Tuning a nanobody against a Brucella ABA sandwich protein

The starting design is a 118-residue nanobody that sits across helices and loops of the phage ABA sandwich domain-containing protein from Brucella intermedia.

Target sequence: MTSDLITRLSKLDAPDRGMDAEIEVAVRRIEAARSGLAEEYWANWQASPDGTVYDPHTRYSSQPFTASVDAAIALAERVLPNERVWINRIAFDSNHQWRASLTGNHVSWGVNPAIALLIALLRAKEASKL

Starting nanobody: QVQLVEYGGGSVQAGGYLRLSCVASGSVTSDFIMGWYRQAPGKERELVASINGGGSAIYADSVKGRFTISRDNAKNTVYLQMNSLKPEDTAVYYCAAIFTGTELKAYWGQGTQVTVSS

The predicted pose of the binder on its target:
């Protein structure tokens, strides 16, 4: 469930390879549905803590989404190619936070710019669930 | 750009056989998962068989033991040998090529009709 991923990403204090793999699975499920593949095709995909994604025919090492803003931006292009992305560093008290937002949509906060963007992307996708 | 063309559809009596082929062109490589899907009137498109570049195949339970998928990477062609055909196998059969690299994307052929009469 996408909201579970958002909650777990919000609690991260560092990049996480298991979360990278889970994000990859979630995104590939979206891509499969967009390409006309039935749920049965993608229901058996698995993510492992080392960043590996498995399906019946292949295995794939997920991109380092939670560590790399470049990887997170590339993911935004994959999932929401028409959205503009803003990423800002905001000083608040003695703590610095990263803010990410999409065109007219979702504002999210994270410990680093990649995580902030990933949360914004997942919230945007959850909101478009109709 | 990927283009897929199916061949070999037709009408056959129950218990008979057909062999489908699908020729892929454009940017299809051995990294793509190739497969056959079918759609009967009023039903959703379902997987029949799929095969990776290394020759490992997966089959729907309803066709195991009767259908065989194979692939010739040099010719960018995937085949479906259909034996012991049943009226329930009547459907439009679609070839699919699925890219799983940096993203997931499926490409589809136009479909070929298979009709099995009792």

Numbering runs sequentially along each chain, without an antibody scheme. The binder's CDR3 makes backbone hydrogen bonds to target helix residues R28, E31, S35 and R78. CDR1 and CDR2 gather around the target's loop residue H57, while the binder's framework residues Y37 and W108 rest against target L37. Every structure and outcome here is computed, not measured. Each step alters the parent, meaning the best design so far.

Step 1. In CDR3, L104 nestles against target R28, E31, A32 and W45, and K105 grazes target S35. What does L104→F + K105→L do?

Result: The variant scores far below the parent and cannot be placed reliably. The aromatic ring may be too bulky here, though losing the lysine could also matter.

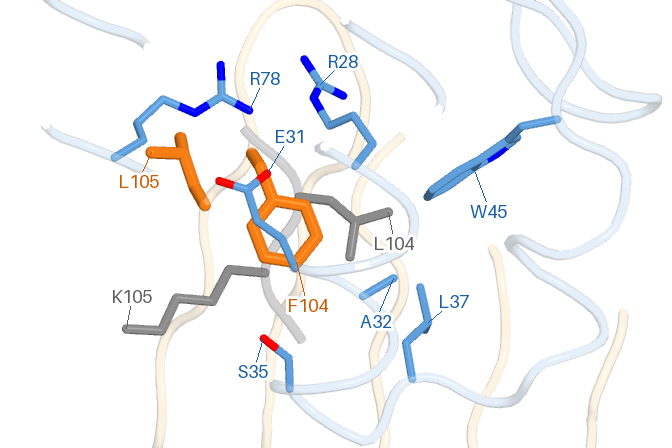
L104→F + K105→L near target R28, E31, S35 and W45, with old side chains gray, new ones orange and target residues blue. These views use one predicted model apiece and draw its polar contacts as dashes; the text counts only contacts that most of the models share.

Step 2. CDR3's E103 leans on target R78, close to the like charge of target E31. How does the shorter acid of E103→D fare?

Result: It ranks lower, with no dependable pose. Aspartate may lose the reach to R78 while keeping the unfavorable charge near E31.

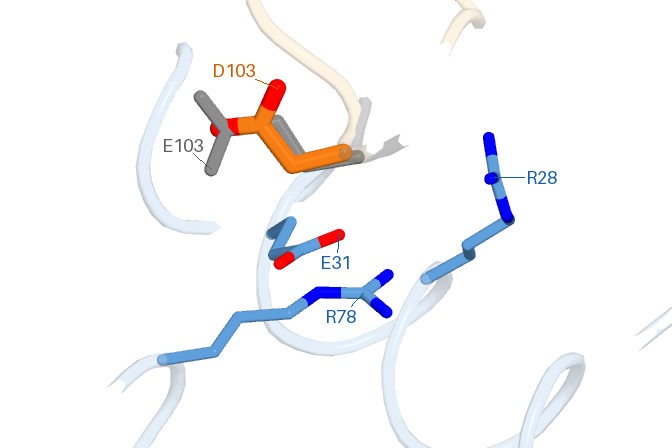
E103→D beside target R28, E31 and R78.

Step 3. I33 in CDR1 rests on target H57, which S56 in CDR2 only brushes. What follows from I33→V + S56→T?

Result: The pair comes out ahead in the prediction and becomes the parent. V33 keeps the H57 contact, T56 lightly touches target P56 and H57, and binder T100 now meets target T58. Small shape changes may let this region settle more snugly, but neither substitution can be credited alone.

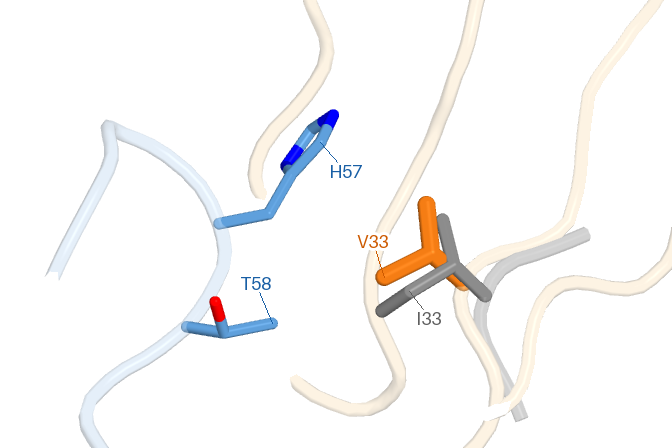
I33→V with target H57 and T58.

Step 4. CDR2's S50 lies against target H57 and hydrogen-bonds to it, while binder L104 and K105 face the target stretch from R28 to S35. Where does S50→N + L104→I + K105→V rank?

Result: Far lower than the parent. Its placement is uncertain, so no contacts reveal which substitution is responsible.

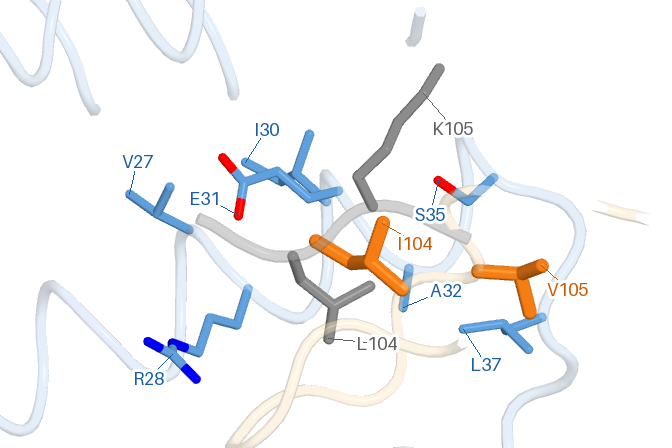
L104→I + K105→V laid onto the parent's pose, near target R28, E31, A32 and S35.

Step 5. A106 in CDR3 touches target L37, and its backbone bonds to target S35. What happens when A106→S adds a hydroxyl?

Result: This is expected to reduce affinity sharply, and no trustworthy pose emerges. A polar group probably fits poorly against the hydrophobic leucine.

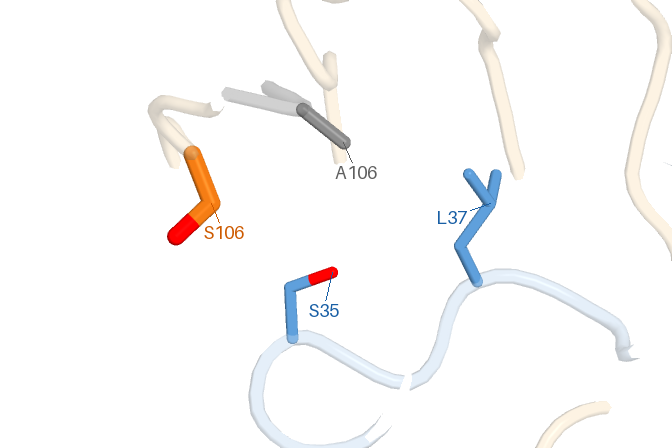
A106→S beside target S35 and L37.

Step 6. In CDR2, I51 skims target H57, while N52 presses on it and bonds to its backbone. Binder E103 still lies against target R78. What about I51→N + N52→L + E103→M?

Result: The variant is a much poorer predicted binder, without a reliable pose. Leucine cannot make asparagine's side-chain hydrogen bond, but the effects of the three substitutions cannot be separated.

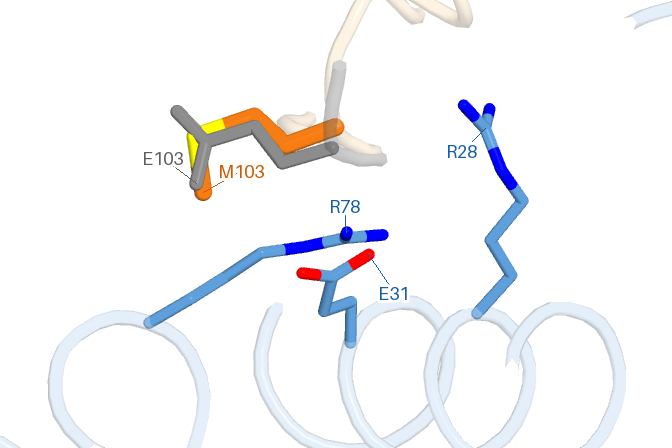
E103→M with target R28, E31 and R78.

Step 7. Binder N52 bonds to target H57, and the backbone of CDR3's G101 bonds to target R28. How does N52→R + G101→P compare?

Result: It falls far behind in the prediction, and its position is unresolved. Arginine might crowd the H57 loop, or proline might restrict the CDR3 backbone.

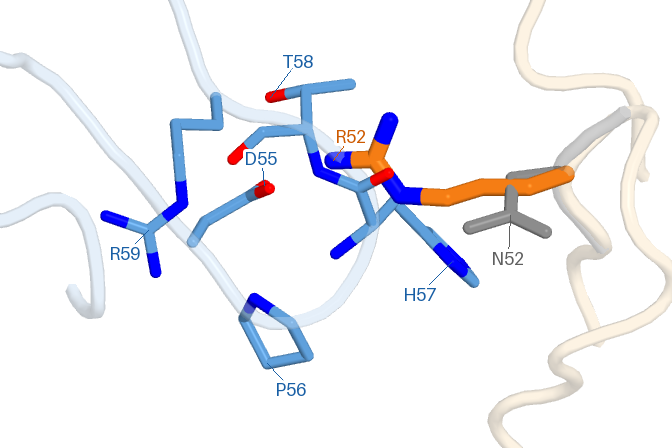
N52→R laid onto the parent's pose, along target D55 to R59.

Step 8. CDR3's I98 contacts target L37 and Y41, with binder S50 at target H57 and L104 against the helix. What comes of S50→E + I98→R + L104→V?

Result: It scores below the parent despite new polar contacts. E50 hydrogen-bonds to target Y41 and H57, and R98 forms a salt bridge with target D55. V104 keeps its backbone bond to target E31 but stops packing against it. That loss, or the cost of partly burying charges, may outweigh the gains.

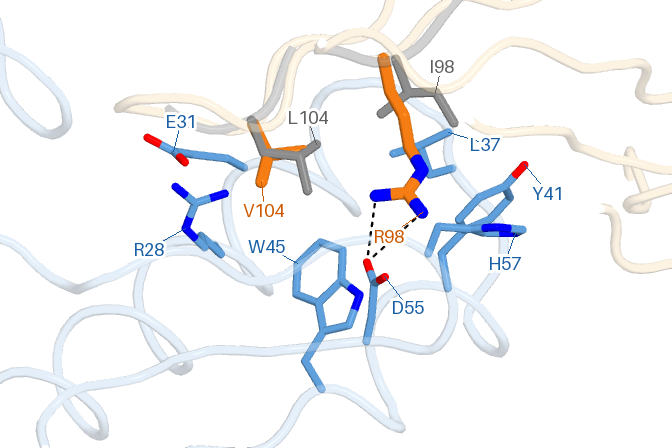
L104→V + I98→R among target R28, E31, L37, Y41, W45 and D55.

Step 9. Binder N52 sits at target H57, and binder I98 at target L37 and Y41. What do two aromatic rings, N52→F + I98→F, bring?

Result: The design ranks lower, and the pose shifts. F52 contacts target Y41 and H57, F98 lies over target S35, G36 and L37, and binder S50 loses its bond to H57. The rings may be too large for the parent's arrangement.

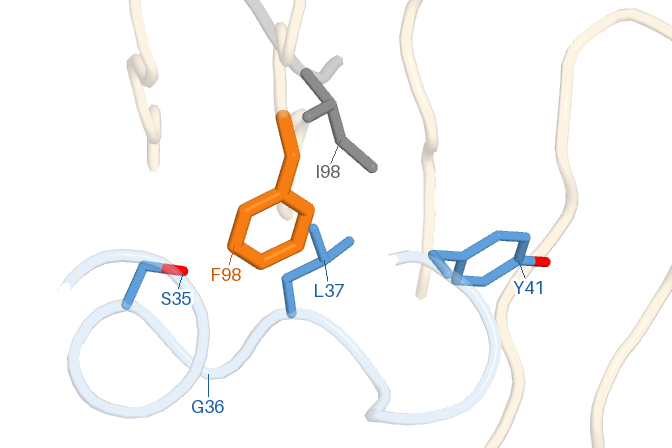
I98→F with target S35, G36, L37 and Y41.

Step 10. Binder S50 and N52 both hydrogen-bond to target H57, while I51 hardly reaches it. How does S50→G + I51→V + N52→Y turn out?

Result: It scores far below the parent, with no convincing placement. Replacing both bonding side chains while adding a bulky ring is a plausible cause.

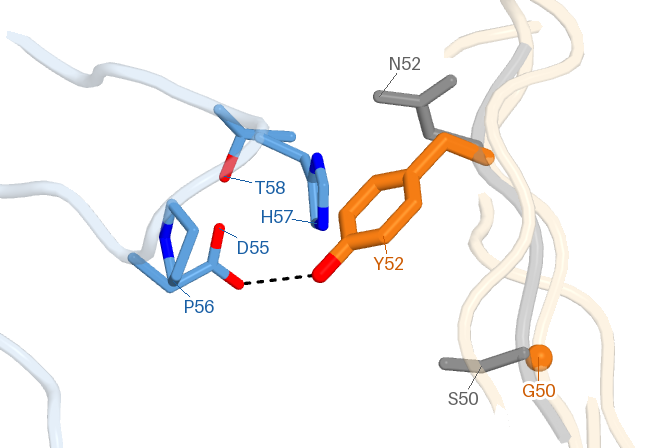
N52→Y + S50→G near target D55, P56, H57 and T58.

Step 11. Binder L104 still contacts target R28, E31, A32 and W45. What does L104→I do alone?

Result: It gives a better predicted binder, which becomes the parent. I104 keeps the helix contacts and the backbone bond to E31 but leaves W45. The pose shifts: binder V33 moves from target H57 to L37 and Y41, binder Y37 bonds to the backbone of target G36, and binder S50 loses its H57 bond. Isoleucine's branching may suit the helix surface. In hindsight, step 4 probably suffered from its other substitutions or from the combination.

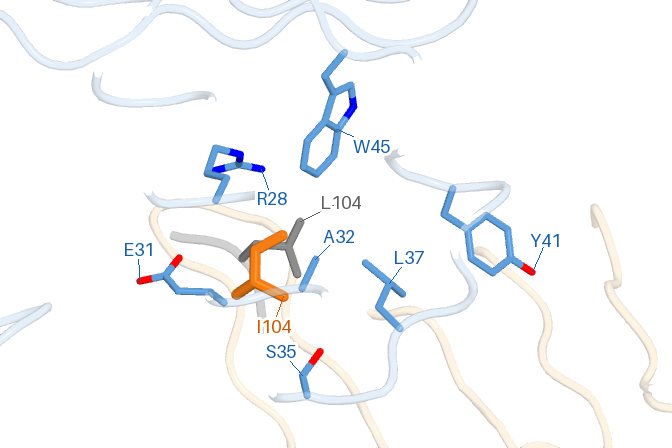
L104→I among target R28, E31, A32, S35 and W45.

Step 12. The backbones of binder I51 and T102 now bond to target Y41 and R78, respectively, and binder A106 rests on target S35. What is the effect of I51→D + T102→P + A106→L?

Result: The variant ranks far lower, and its pose is unclear. A charge at a usually buried position, a proline lacking the backbone NH, or extra bulk at 106 could each contribute.

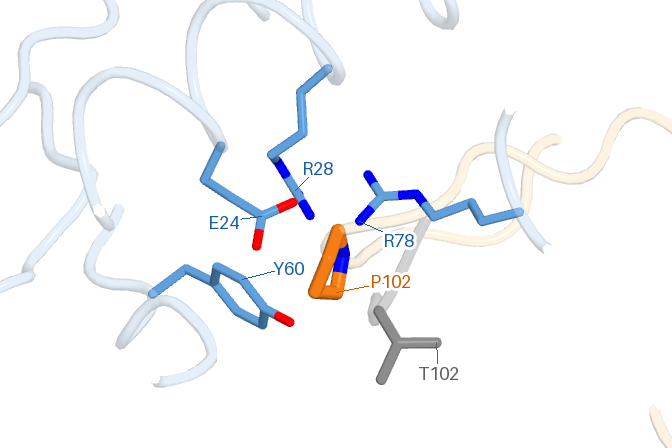
T102→P laid onto the parent's pose, near target E24, R28, Y60 and R78.

Step 13. CDR2's N52 and T56 both make backbone bonds to target Y41. What does trimming them with N52→G + T56→S do?

Result: It scores about level with the parent, which is retained. The pose shifts so that both new residues bond to target H57, and binder V33 returns there too. One set of contacts seems to be traded for a comparable one.

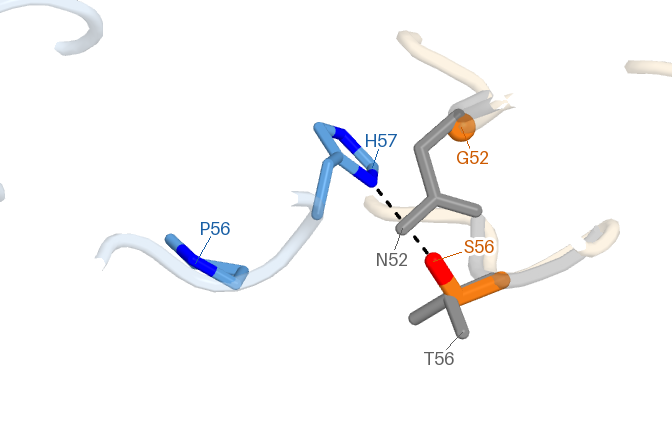
T56→S + N52→G beside target P56 and H57, with the parent laid onto the new pose.

Step 14. Binder N52 lies on target Y41, G101 bonds to target R28, and E103 touches target R78 near the acidic E31. How does N52→G + G101→S + E103→R fare?

Result: It is expected to enhance affinity and becomes the parent. The pose shifts, with G52 bonding through its backbone to target H57. S101 keeps the backbone bond to R28, and R103 only grazes target R28, E31 and R78. Relief of the repulsion with E31 is a reasonable explanation, although none of these substitutions is tested alone.

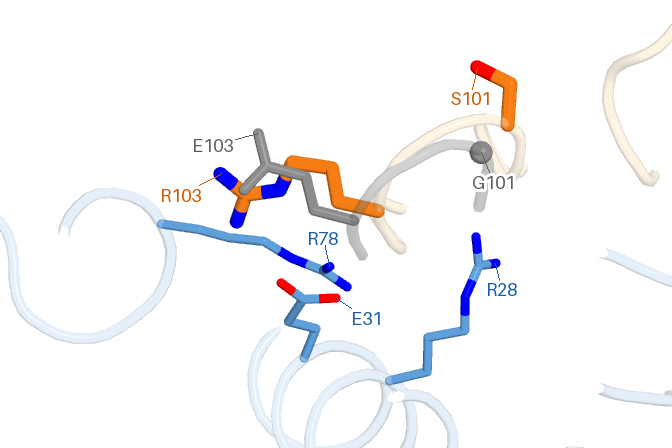
E103→R + G101→S with target R28, E31 and R78.

Step 15. Binder I98 sits against target L37 and Y41. CDR3's T100 touches and hydrogen-bonds to target Y60, and its backbone bonds to target R28. What does I98→F + T100→S do?

Result: It comes out far behind in the prediction and cannot be positioned with confidence. Both variants carrying F98 rank lower, suggesting a poor fit for the ring, but losing threonine's methyl group may also count.

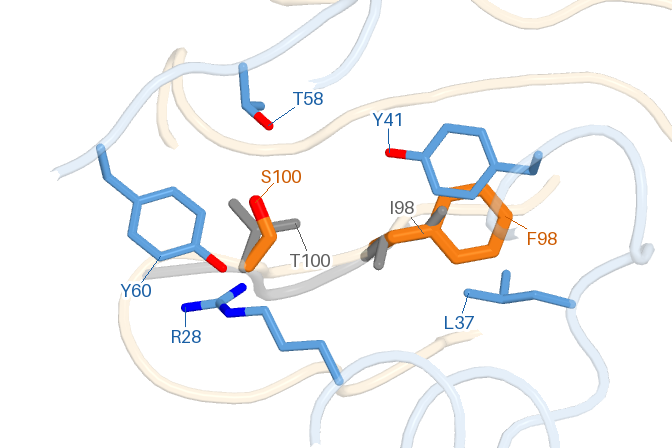
T100→S + I98→F near target R28, L37, Y41 and Y60.

The best design overall comes from step 14 and carries I33→V + N52→G + S56→T + G101→S + E103→R + L104→I. It ranks far higher than the start, and its interface is predicted with confidence.

Final nanobody: QVQLVEYGGGSVQAGGYLRLSCVASGSVTSDFVMGWYRQAPGKERELVASIGGGGTAIYADSVKGRFTISRDNAKNTVYLQMNSLKPEDTAVYYCAAIFTSTRIKAYWGQGTQVTVSS

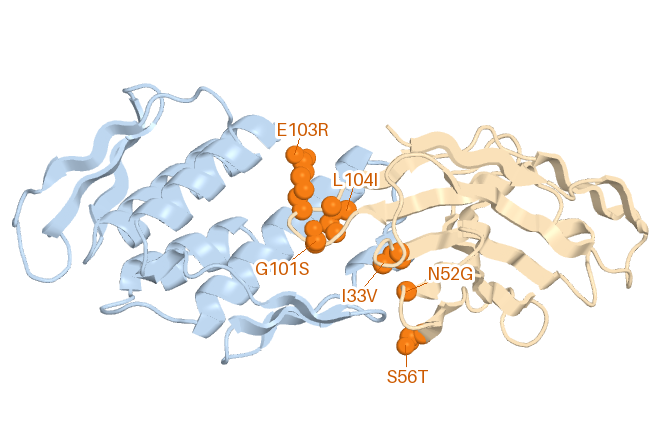
The final complex, with the target pale blue, the binder pale orange and side chains that differ from the start as orange spheres.

Against this target, the predictions favor a CDR3 whose backbone bonds to target R28, E31 and S35, with a medium aliphatic side chain at 104, preferably isoleucine, against target R28, E31, A32 and W45. Binder Y37, I98, A106 and W108 give target L37 hydrophobic company, and binder T100 bonds to target Y60. Around target H57, the favored design uses compact residues, V33, S50, G52 and T56, with I58 packing alongside. It also has serine at 101 and arginine in place of the acid at 103, though these are supported only in combination with G52.

The predictions argue directly against serine at binder position 106 and aspartate at 103. With less certainty, since the substitutions come in groups, they also disfavor aromatic rings at 98 and 104, large side chains at 52, polar residues at 51, and proline at 101 or 102.